# Substitutions in a minibinder against a DUF1330 domain-containing protein

The target was a DUF1330 domain-containing protein from Pseudomonadota.

Target sequence: MVAFSPDALSAFLDADDTSAIVMLNLIRFEPDAGRERYHRYLRMAEPILARFGAGIVFSGDGLPVLTSGQAQAWDAVTLVQYPNRAAFKHMIADAEYQRAFEVGRSAITDIVLQPFNGISL

Starting binder sequence: LSAEEQIKIIMEVAGEHGGFFGHIIAYAIASVMIEEGDAEAKREARELVAKIKPMTEEEFDEYVKEYLESQ

Structure prediction before any mutation:
Amino acid sequence: MVAFSPDALSAFLDADDTSAIVMLNLIRFEPDAGRERYHRYLRMAEPILARFGAGIVFSGDGLPVLTSGQAQAWDAVTLVQYPNRAAFKHMIADAEYQRAFEVGRSAITDIVLQPFNGISL
Amino acid sequence: LSAEEQIKIIMEVAGEHGGFFGHIIAYAIASVMIEEGDAEAKREARELVAKIKPMTEEEFDEYVKEYLESQ
């Protein structure tokens, strides 16, 4: 059962850091046509993300996992770049996104949602 | 819209989604209200955030249900 961490979410959204972030989405699909619905959701979401200056920088279906251990395999990964945390917050609060996400959430049995700061190498 | 009407909309949207997703959506909308609202809206949104932030998903779903039934 997936639950968000209220403290982690509030710390993320309320921070005064304006640097760009990449949001990791790791997905396990609902068995009944979950892949097809998730891909449809991504197509619906892409133009909405663009309204907030965001975009999908990578999306892919999982191949067999190469490591052993519990809960190592995922069905999909999607990396979304946001120009700042406010863009993510405003997207979540947007009614058009919420309607698209109804399709997306119907496709998902498990999710990891983790933001990352970019580094310069 | 008045602060009361804005809070009602948040609770209605949260009830439509339920669980984790309703909870995160309510938090996000209230957070925008804190940033962009007038003094009354900011106060009401801060009170809502403080209340829903520590809730479990079950507590949140019950809270939303009770709120909507009282309207």
């Amino acid at each position: 059962m997936v639950a968000f961490s209220p403290d982690a979410l509030s710390a993320f959204l309320d921070a005064d850091d304006t640097s760009a972030i990449v949001m990791l989405n790791l997905i396990r699909f609902e068995p009944d046509a979950g892949r097809e619905r998730y891909h449809r959701y991504l197509r619906m979401a892409e133009p909405i993300l663009a309204r907030f200056g965001a975009g999908i920088v990578f999306s892919g279906d999982g191949l067999p996992v190469l490591t052993s251990g519990q809960a190592q395999a995922w069905d999909a990964v999607t990396l979304v770049q946001y120009p700042n945390r406010a863009a993510f917050k405003h997207m979540i609060a947007d009614a058009e996104y919420q309607r698209a996400f109804e399709v997306g959430r119907s496709a998902i049995t498990d999710i990891v949602l983790q933001p990352f700061n970019g580094i310069s190498l | 819209l008045s602060a009361e009407e804005q809070i009602k909309i948040i609770m209605e949207v949260a009830g439509e989604h339920g669980g984790f997703f309703g909870h995160i959506i309510a938090y996000a909308i209230a957070s925008v209200m804190i940033e962009e609202g007038d003094a009354e809206a900011k106060r009401e949104a801060r009170e809502l955030v403080a209340k829903i932030k520590p809730m479990t998903e079950e507590e949140f779903d019950e809270y939303v249900k009770e709120y909507l039934e009282s309207q």

All structures and binding effects described here were computed rather than measured, and would need confirmation by experiment.

## 1. F21Q/E35N

F21Q/E35N was made in the starting design, the initial baseline, and predicted affinity worsened. In binder helix 2, F21 had packed against target F101 and R105, while E35 had formed a salt bridge with target K89. The mutant could not be placed reliably on the target. Loss of either the aromatic ring or the charge may have been responsible.

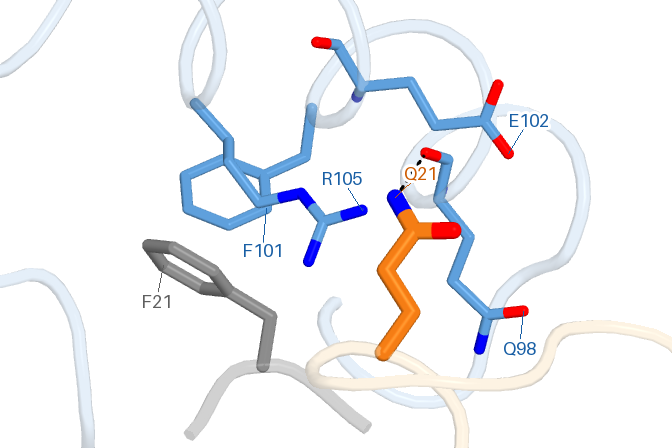
F21Q is shown near target Q98, F101, E102 and R105, with the old side chain gray, the new one orange and target residues blue. Throughout, dashed lines are the polar contacts of just the one model drawn; the text follows the consensus of the predictions, so the two can differ.

## 2. F20M

The F20M substitution boosted predicted affinity and became the baseline. In helix 2, F20 had rested on target loop residues A3 and F4; methionine kept both and also reached V2. A flexible chain may have followed this loop better than a rigid ring. Elsewhere, binder H17 gained contact with target F101, and binder I24 lost target L9.

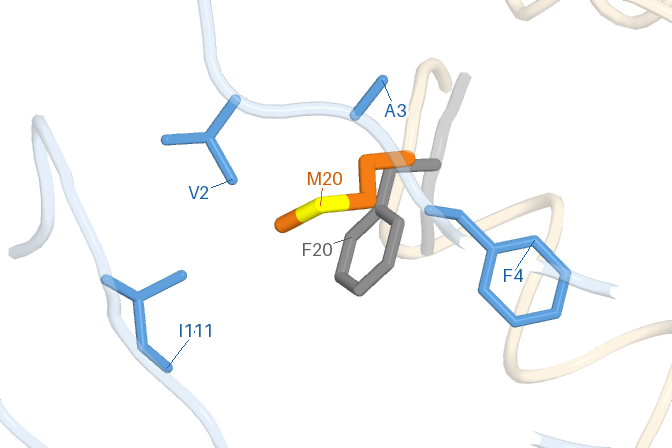
F20M is shown with target V2, A3, F4 and I111.

## 3. I29M

With I29M, the binder was predicted to outperform the baseline by a wide margin, and the substitution was carried forward. Both side chains at this helix 2 position lay against target A93, and binder S31 gained packing with target K89. Unbranched methionine may have let the helices settle together, although the small change in contacts did not explain so large a gain.

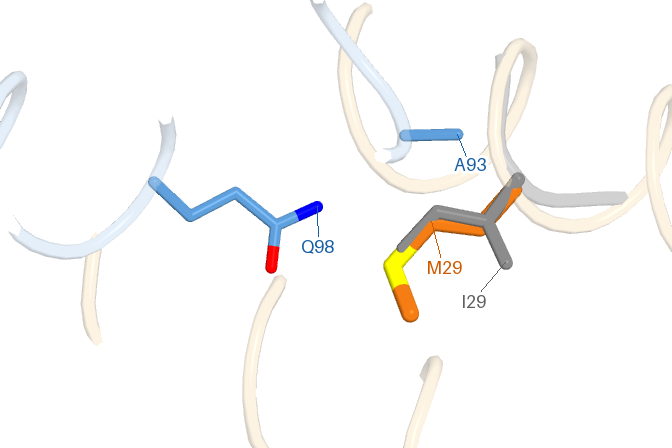
I29M is shown beside target A93 and Q98.

## 4. E35H

For predicted binding, E35H was very harmful and was dropped. The baseline glutamate formed a salt bridge with target K89 and a hydrogen bond with target H90, whereas histidine only grazed K89. Being mostly neutral, it probably could not replace the charge pairing. A new hydrogen bond from binder E36 to target H90 did not make up the loss.

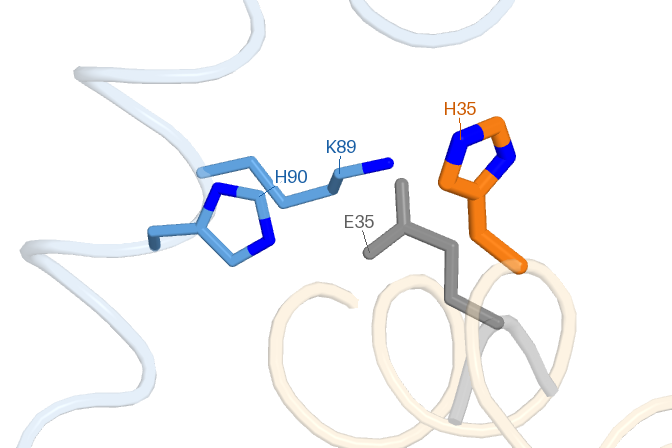
E35H is shown with target K89 and H90.

## 5. E35A

In the case of E35A, modelled binding suffered severely, leaving the baseline unchanged. Alanine gave up the bonds to target K89 and H90 and scarcely reached K89, although binder K53 gained a salt bridge with target D7. Poor results from both a small residue and a ring suggested that the carboxylate itself mattered at position 35.

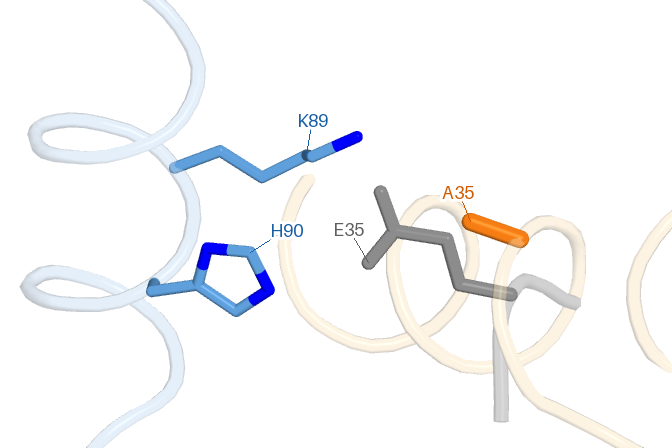
E35A is shown with target K89 and H90.

## 6. A28I

Under A28I, computed affinity hardly moved, and alanine was retained. In helix 2, A28 had touched target I92; isoleucine also reached target L9 and K89. Binder Y27 gained contact with target F4, and binder K53 with target P6 and D7, while binder S31 lost its packing against K89. The site appeared to accept a larger nonpolar group without rewarding the added contacts.

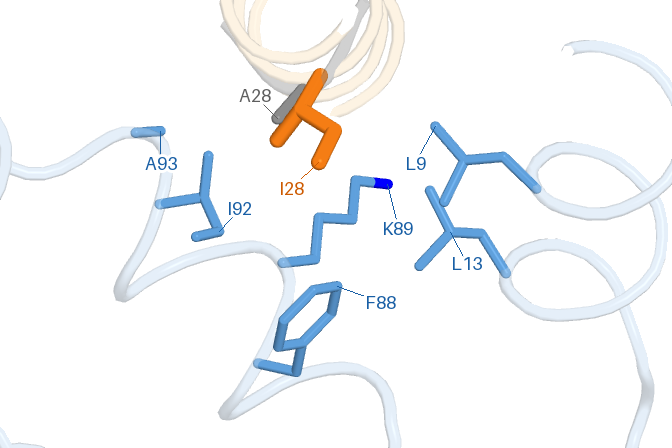
A28I is shown among target L9, L13, F88, K89, I92 and A93.

## 7. I25W

I25W was tested, and predicted affinity worsened sharply, so isoleucine stayed. In helix 2, I25 had packed against target Q98, but no dependable binding arrangement emerged for the mutant. The indole ring may have been too bulky for the space between this helix and the target.

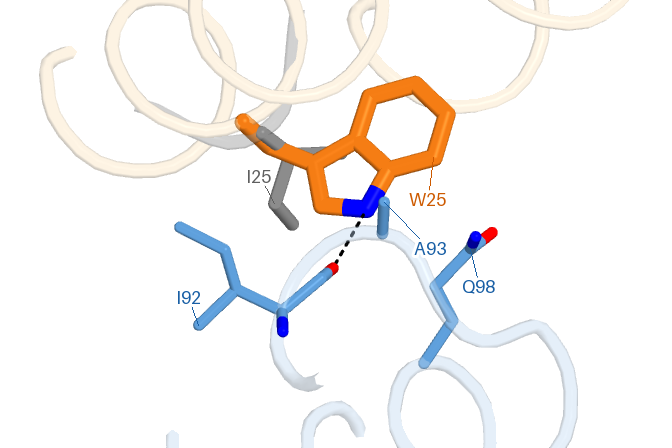
I25W is shown near target I92, A93 and Q98.

## 8. H17F

The H17F substitution left predicted affinity about the same and was not adopted. In helix 1, H17 had packed against target F101 and E102 and hydrogen-bonded to R105. Phenylalanine lay against these residues and target Q98, with a backbone hydrogen bond to R105. Broader packing plausibly offset the loss of histidine's polar character.

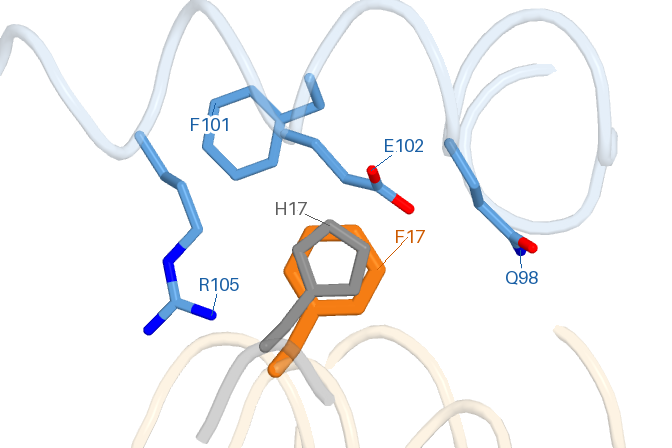
H17F is shown with target Q98, F101, E102 and R105.

## 9. I24M

The I24M mutant was predicted to outperform the baseline and replaced it. In helix 2, I24 had contacted target F4; methionine kept that contact and extended to L113 on a target strand. Its longer reach into this nonpolar patch was a likely reason for the gain. Binder E16 also acquired a backbone hydrogen bond to target R105, and binder Y27 exchanged target S10 for F4 and P6.

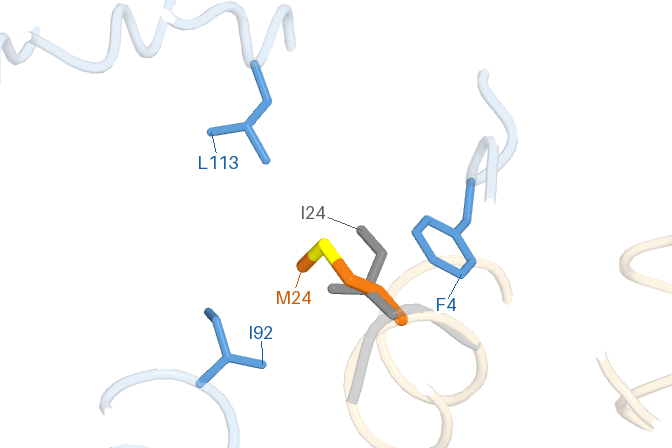
I24M is shown with target F4, I92 and L113.

## 10. I25A

For modelled binding, I25A was strongly detrimental and was discarded. In this baseline, binder I25 packed against target I92 and Q98, both of which alanine hardly reached, probably leaving a gap. Taken with I25W, the result suggested that the site suited a nonpolar side chain of intermediate size.

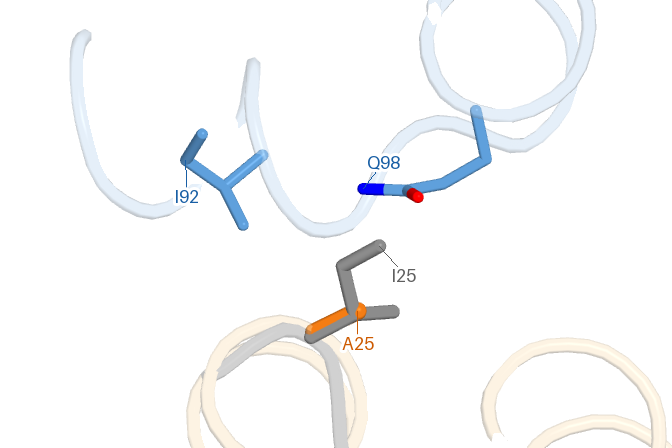
I25A is shown beside target I92 and Q98.

## 11. H23W/A28D

With H23W/A28D, predicted binding suffered greatly, and neither substitution was kept. In helix 2, H23 had rested on target F4 and A28 on target I92; the mutant yielded no trustworthy model of the complex. Aspartate may have put a charge against a nonpolar surface, or tryptophan may have crowded the target loop, but neither was tested alone.

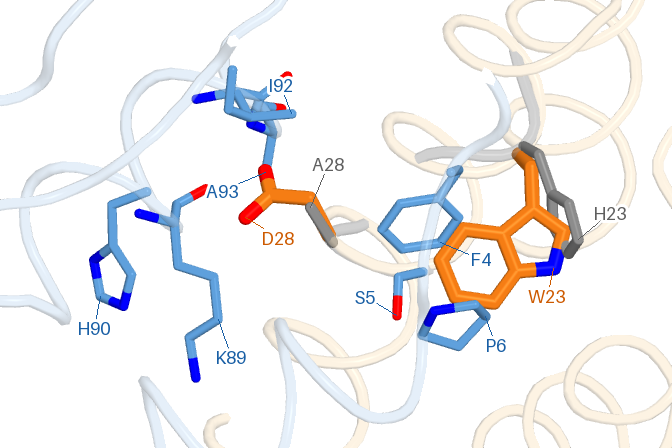
H23W/A28D is laid onto the baseline's pose, near target F4, S5, P6, K89, H90, I92 and A93.

## 12. M24V

Under M24V, computed affinity fell steeply, and methionine was retained. Valine still touched target F4 and picked up L9, but no longer reached L113. Binder Y27 also moved from target F4 and P6 toward S10, L13 and D14. Valine and isoleucine, both short and branched, each missed L113 and ranked below methionine, supporting the inference that reach mattered here.

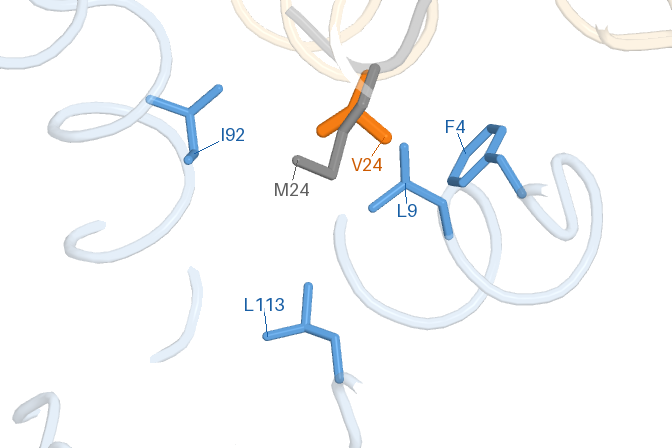
M24V is shown with target F4, L9, I92 and L113.

## 13. H17M

H17M was evaluated, and predicted affinity declined, so the baseline stood. Methionine packed against target Q98, E102 and R105 and made a backbone hydrogen bond to R105. It lacked histidine's contact with target F101 and its hydrogen bond to the Q98 backbone. Because nonpolar phenylalanine had been tolerated, loss of a ring against F101 seemed a likelier cause than loss of polarity.

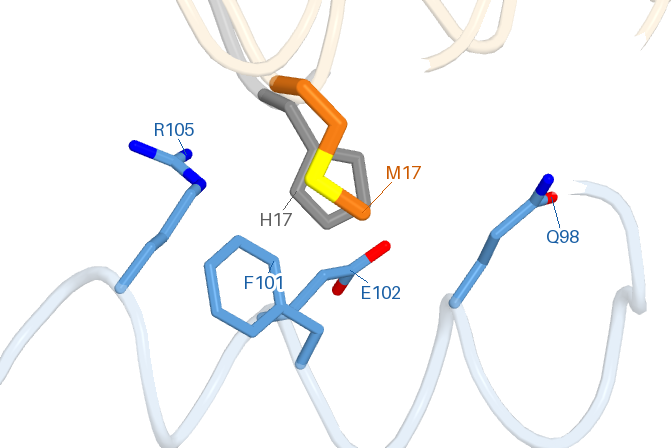
H17M is shown with target Q98, F101, E102 and R105.

## 14. M24V/E57W

The M24V/E57W pair severely compromised predicted affinity and was set aside. Valine again traded target L113 for L9. In binder helix 4, tryptophan preserved the contact of E57 with target A3 but lost its hydrogen bond to the backbone of target F4. Since M24V alone had caused a large decline, the contribution of E57W could not be judged.

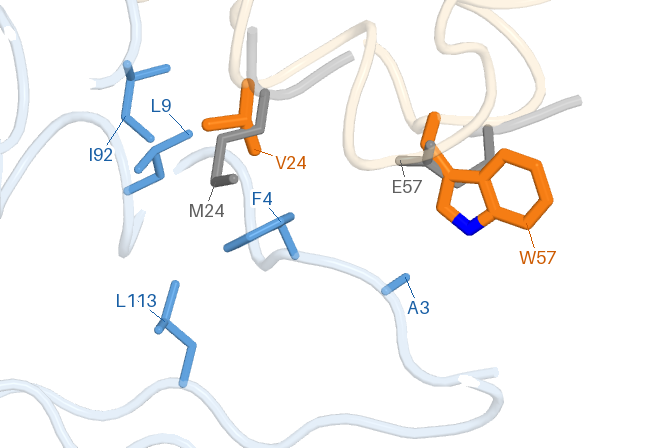
M24V/E57W is shown with target A3, F4, L9, I92 and L113.

## 15. H17F/E57D

Carrying H17F/E57D, the binder was predicted to outperform the baseline, and both substitutions were carried forward. Binder F17 packed against target Q98, F101, E102 and R105 and bonded to R105 through the backbone, but gave up histidine's side-chain hydrogen bonds. Binder D57 kept both the contact with target A3 and the hydrogen bond to the F4 backbone.

Elsewhere, binder M20 and F21 gained target M1, while binder V13 and I25 lost target Q98 and binder E16 lost its bond to R105. The shorter acid may have drawn the target loop closer, although this mutant alone could not apportion the gain.

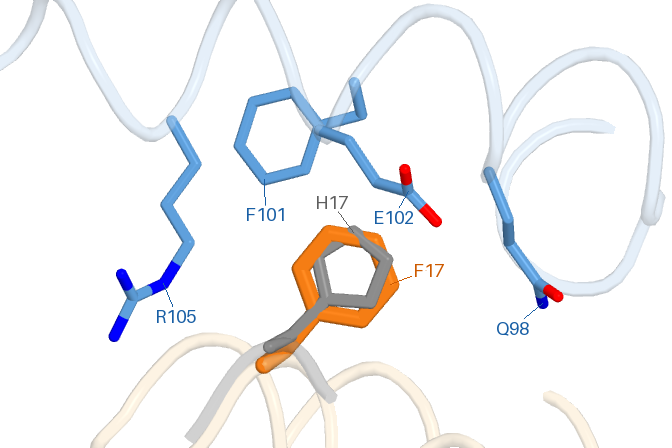
H17F is shown with target Q98, F101, E102 and R105.

## 16. F17H

For predicted binding, the reversion F17H was essentially inconsequential, and phenylalanine stayed. Histidine recovered its hydrogen bonds to target R105 and the Q98 backbone, and the contacts just lost by binder V13, E16 and I25 returned. The two rings had now performed alike in different backgrounds, which pointed to E57D as the probable source of the preceding gain.

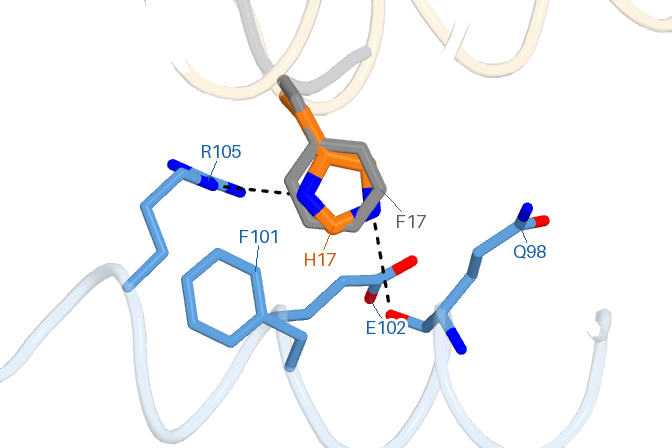
F17H is shown with target Q98, F101, E102 and R105.

## 17. G18D/K53Y

In the case of G18D/K53Y, modelled binding suffered heavily, and the pair was rejected. Binder loop residue G18 had only brushed target R105, and aspartate only brushed target M1. In helix 3, tyrosine kept the packing of K53 against target P6 and D7 but lost the hydrogen bond to S10.

The binder shifted on the target, and its F17, M20 and Y27 each lost an interaction. Replacing a flexible glycine may have strained the loop, but that effect could not be separated from the loss of lysine.

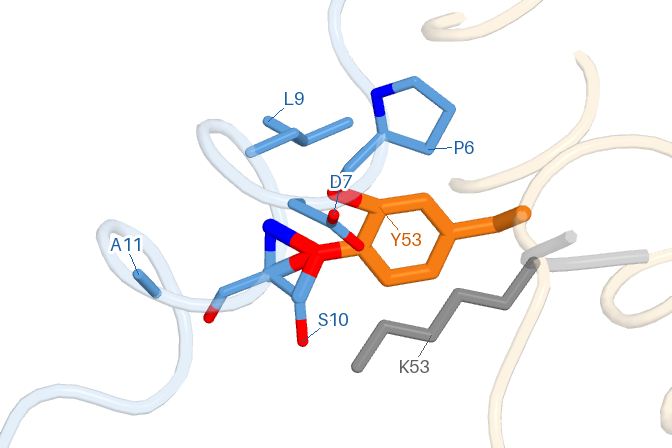
K53Y is shown near target P6, D7, L9, S10 and A11.

## 18. K53I

Under K53I, expected affinity moved downward, and lysine was retained. Isoleucine touched target P6 but lost both the contact with D7 and the hydrogen bond to S10. In keeping with the tyrosine-containing mutant, this polar, acidic stretch of target helix appeared to prefer a long, positively charged hydrogen-bond donor.

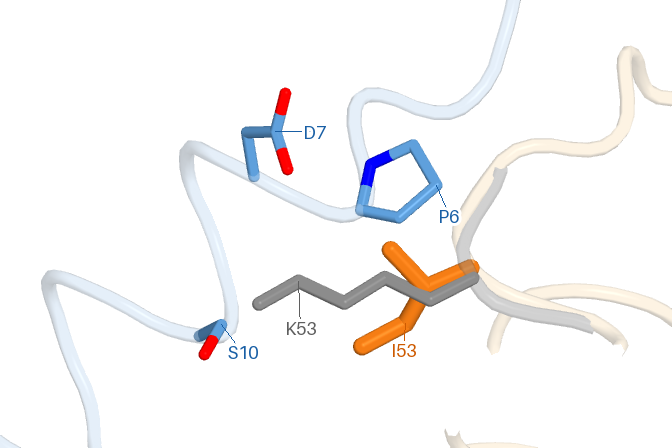
K53I is shown with target P6, D7 and S10.

## 19. F21Y

F21Y was examined, and predicted affinity worsened, leaving the baseline in place. Binder F21 had packed against target M1, F101, R105 and I111, whereas tyrosine kept only F101 and R105. Binder M20 also lost target M1. The added hydroxyl was probably ill suited to this largely nonpolar site, a reading compatible with the earlier mutant containing polar Q21.

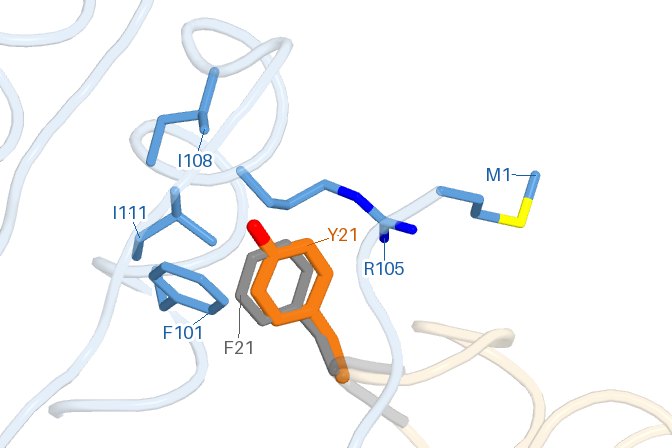
F21Y is shown among target M1, F101, R105, I108 and I111.

## Best design and target preferences

The best design was mutant 15, which carried H17F/F20M/I24M/I29M/E57D relative to the start. It ranked far above the starting design in predicted binding, and its interface was modelled with confidence.

Final binder sequence: LSAEEQIKIIMEVAGEFGGMFGHMIAYAMASVMIEEGDAEAKREARELVAKIKPMTDEEFDEYVKEYLESQ

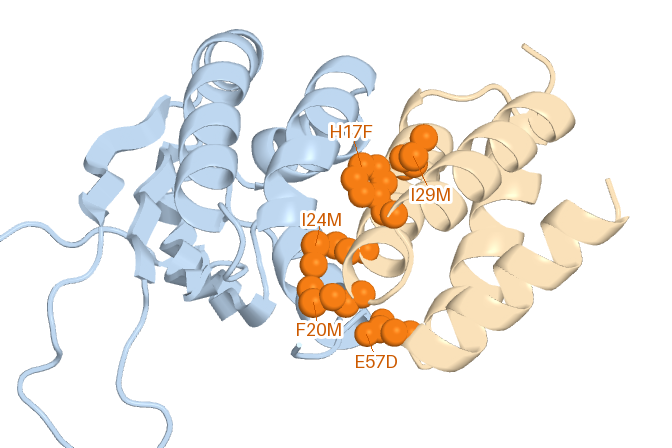
The whole final complex is shown with the target pale blue, the binder pale orange and the side chains that differ from the start as orange spheres.

The predictions favored a largely nonpolar face on binder helix 2. Methionine was preferred at position 20 along target residues M1 to F4, at position 24 against target F4 and L113, and at position 29 against target A93. Phenylalanine suited position 21, next to target F101 and I111, and medium-sized isoleucine suited position 25, next to target I92. Position 28 accepted alanine or isoleucine, and position 17 in helix 1 accepted either histidine or phenylalanine against target F101.

Around this face, the predictions favored specific polar partners: binder E35 for target K89 and H90, binder K53 for target D7 and S10, and probably the shorter acid, aspartate, at position 57 for the target F4 backbone. They argued against removing the charge at binder position 35 or 53, placing a short branched residue at 24, greatly enlarging or shrinking 25, adding a hydroxyl at 21, or replacing the ring at 17 with methionine. H23W/A28D and G18D/K53Y were also strongly disfavored, although each was assessed only as a pair.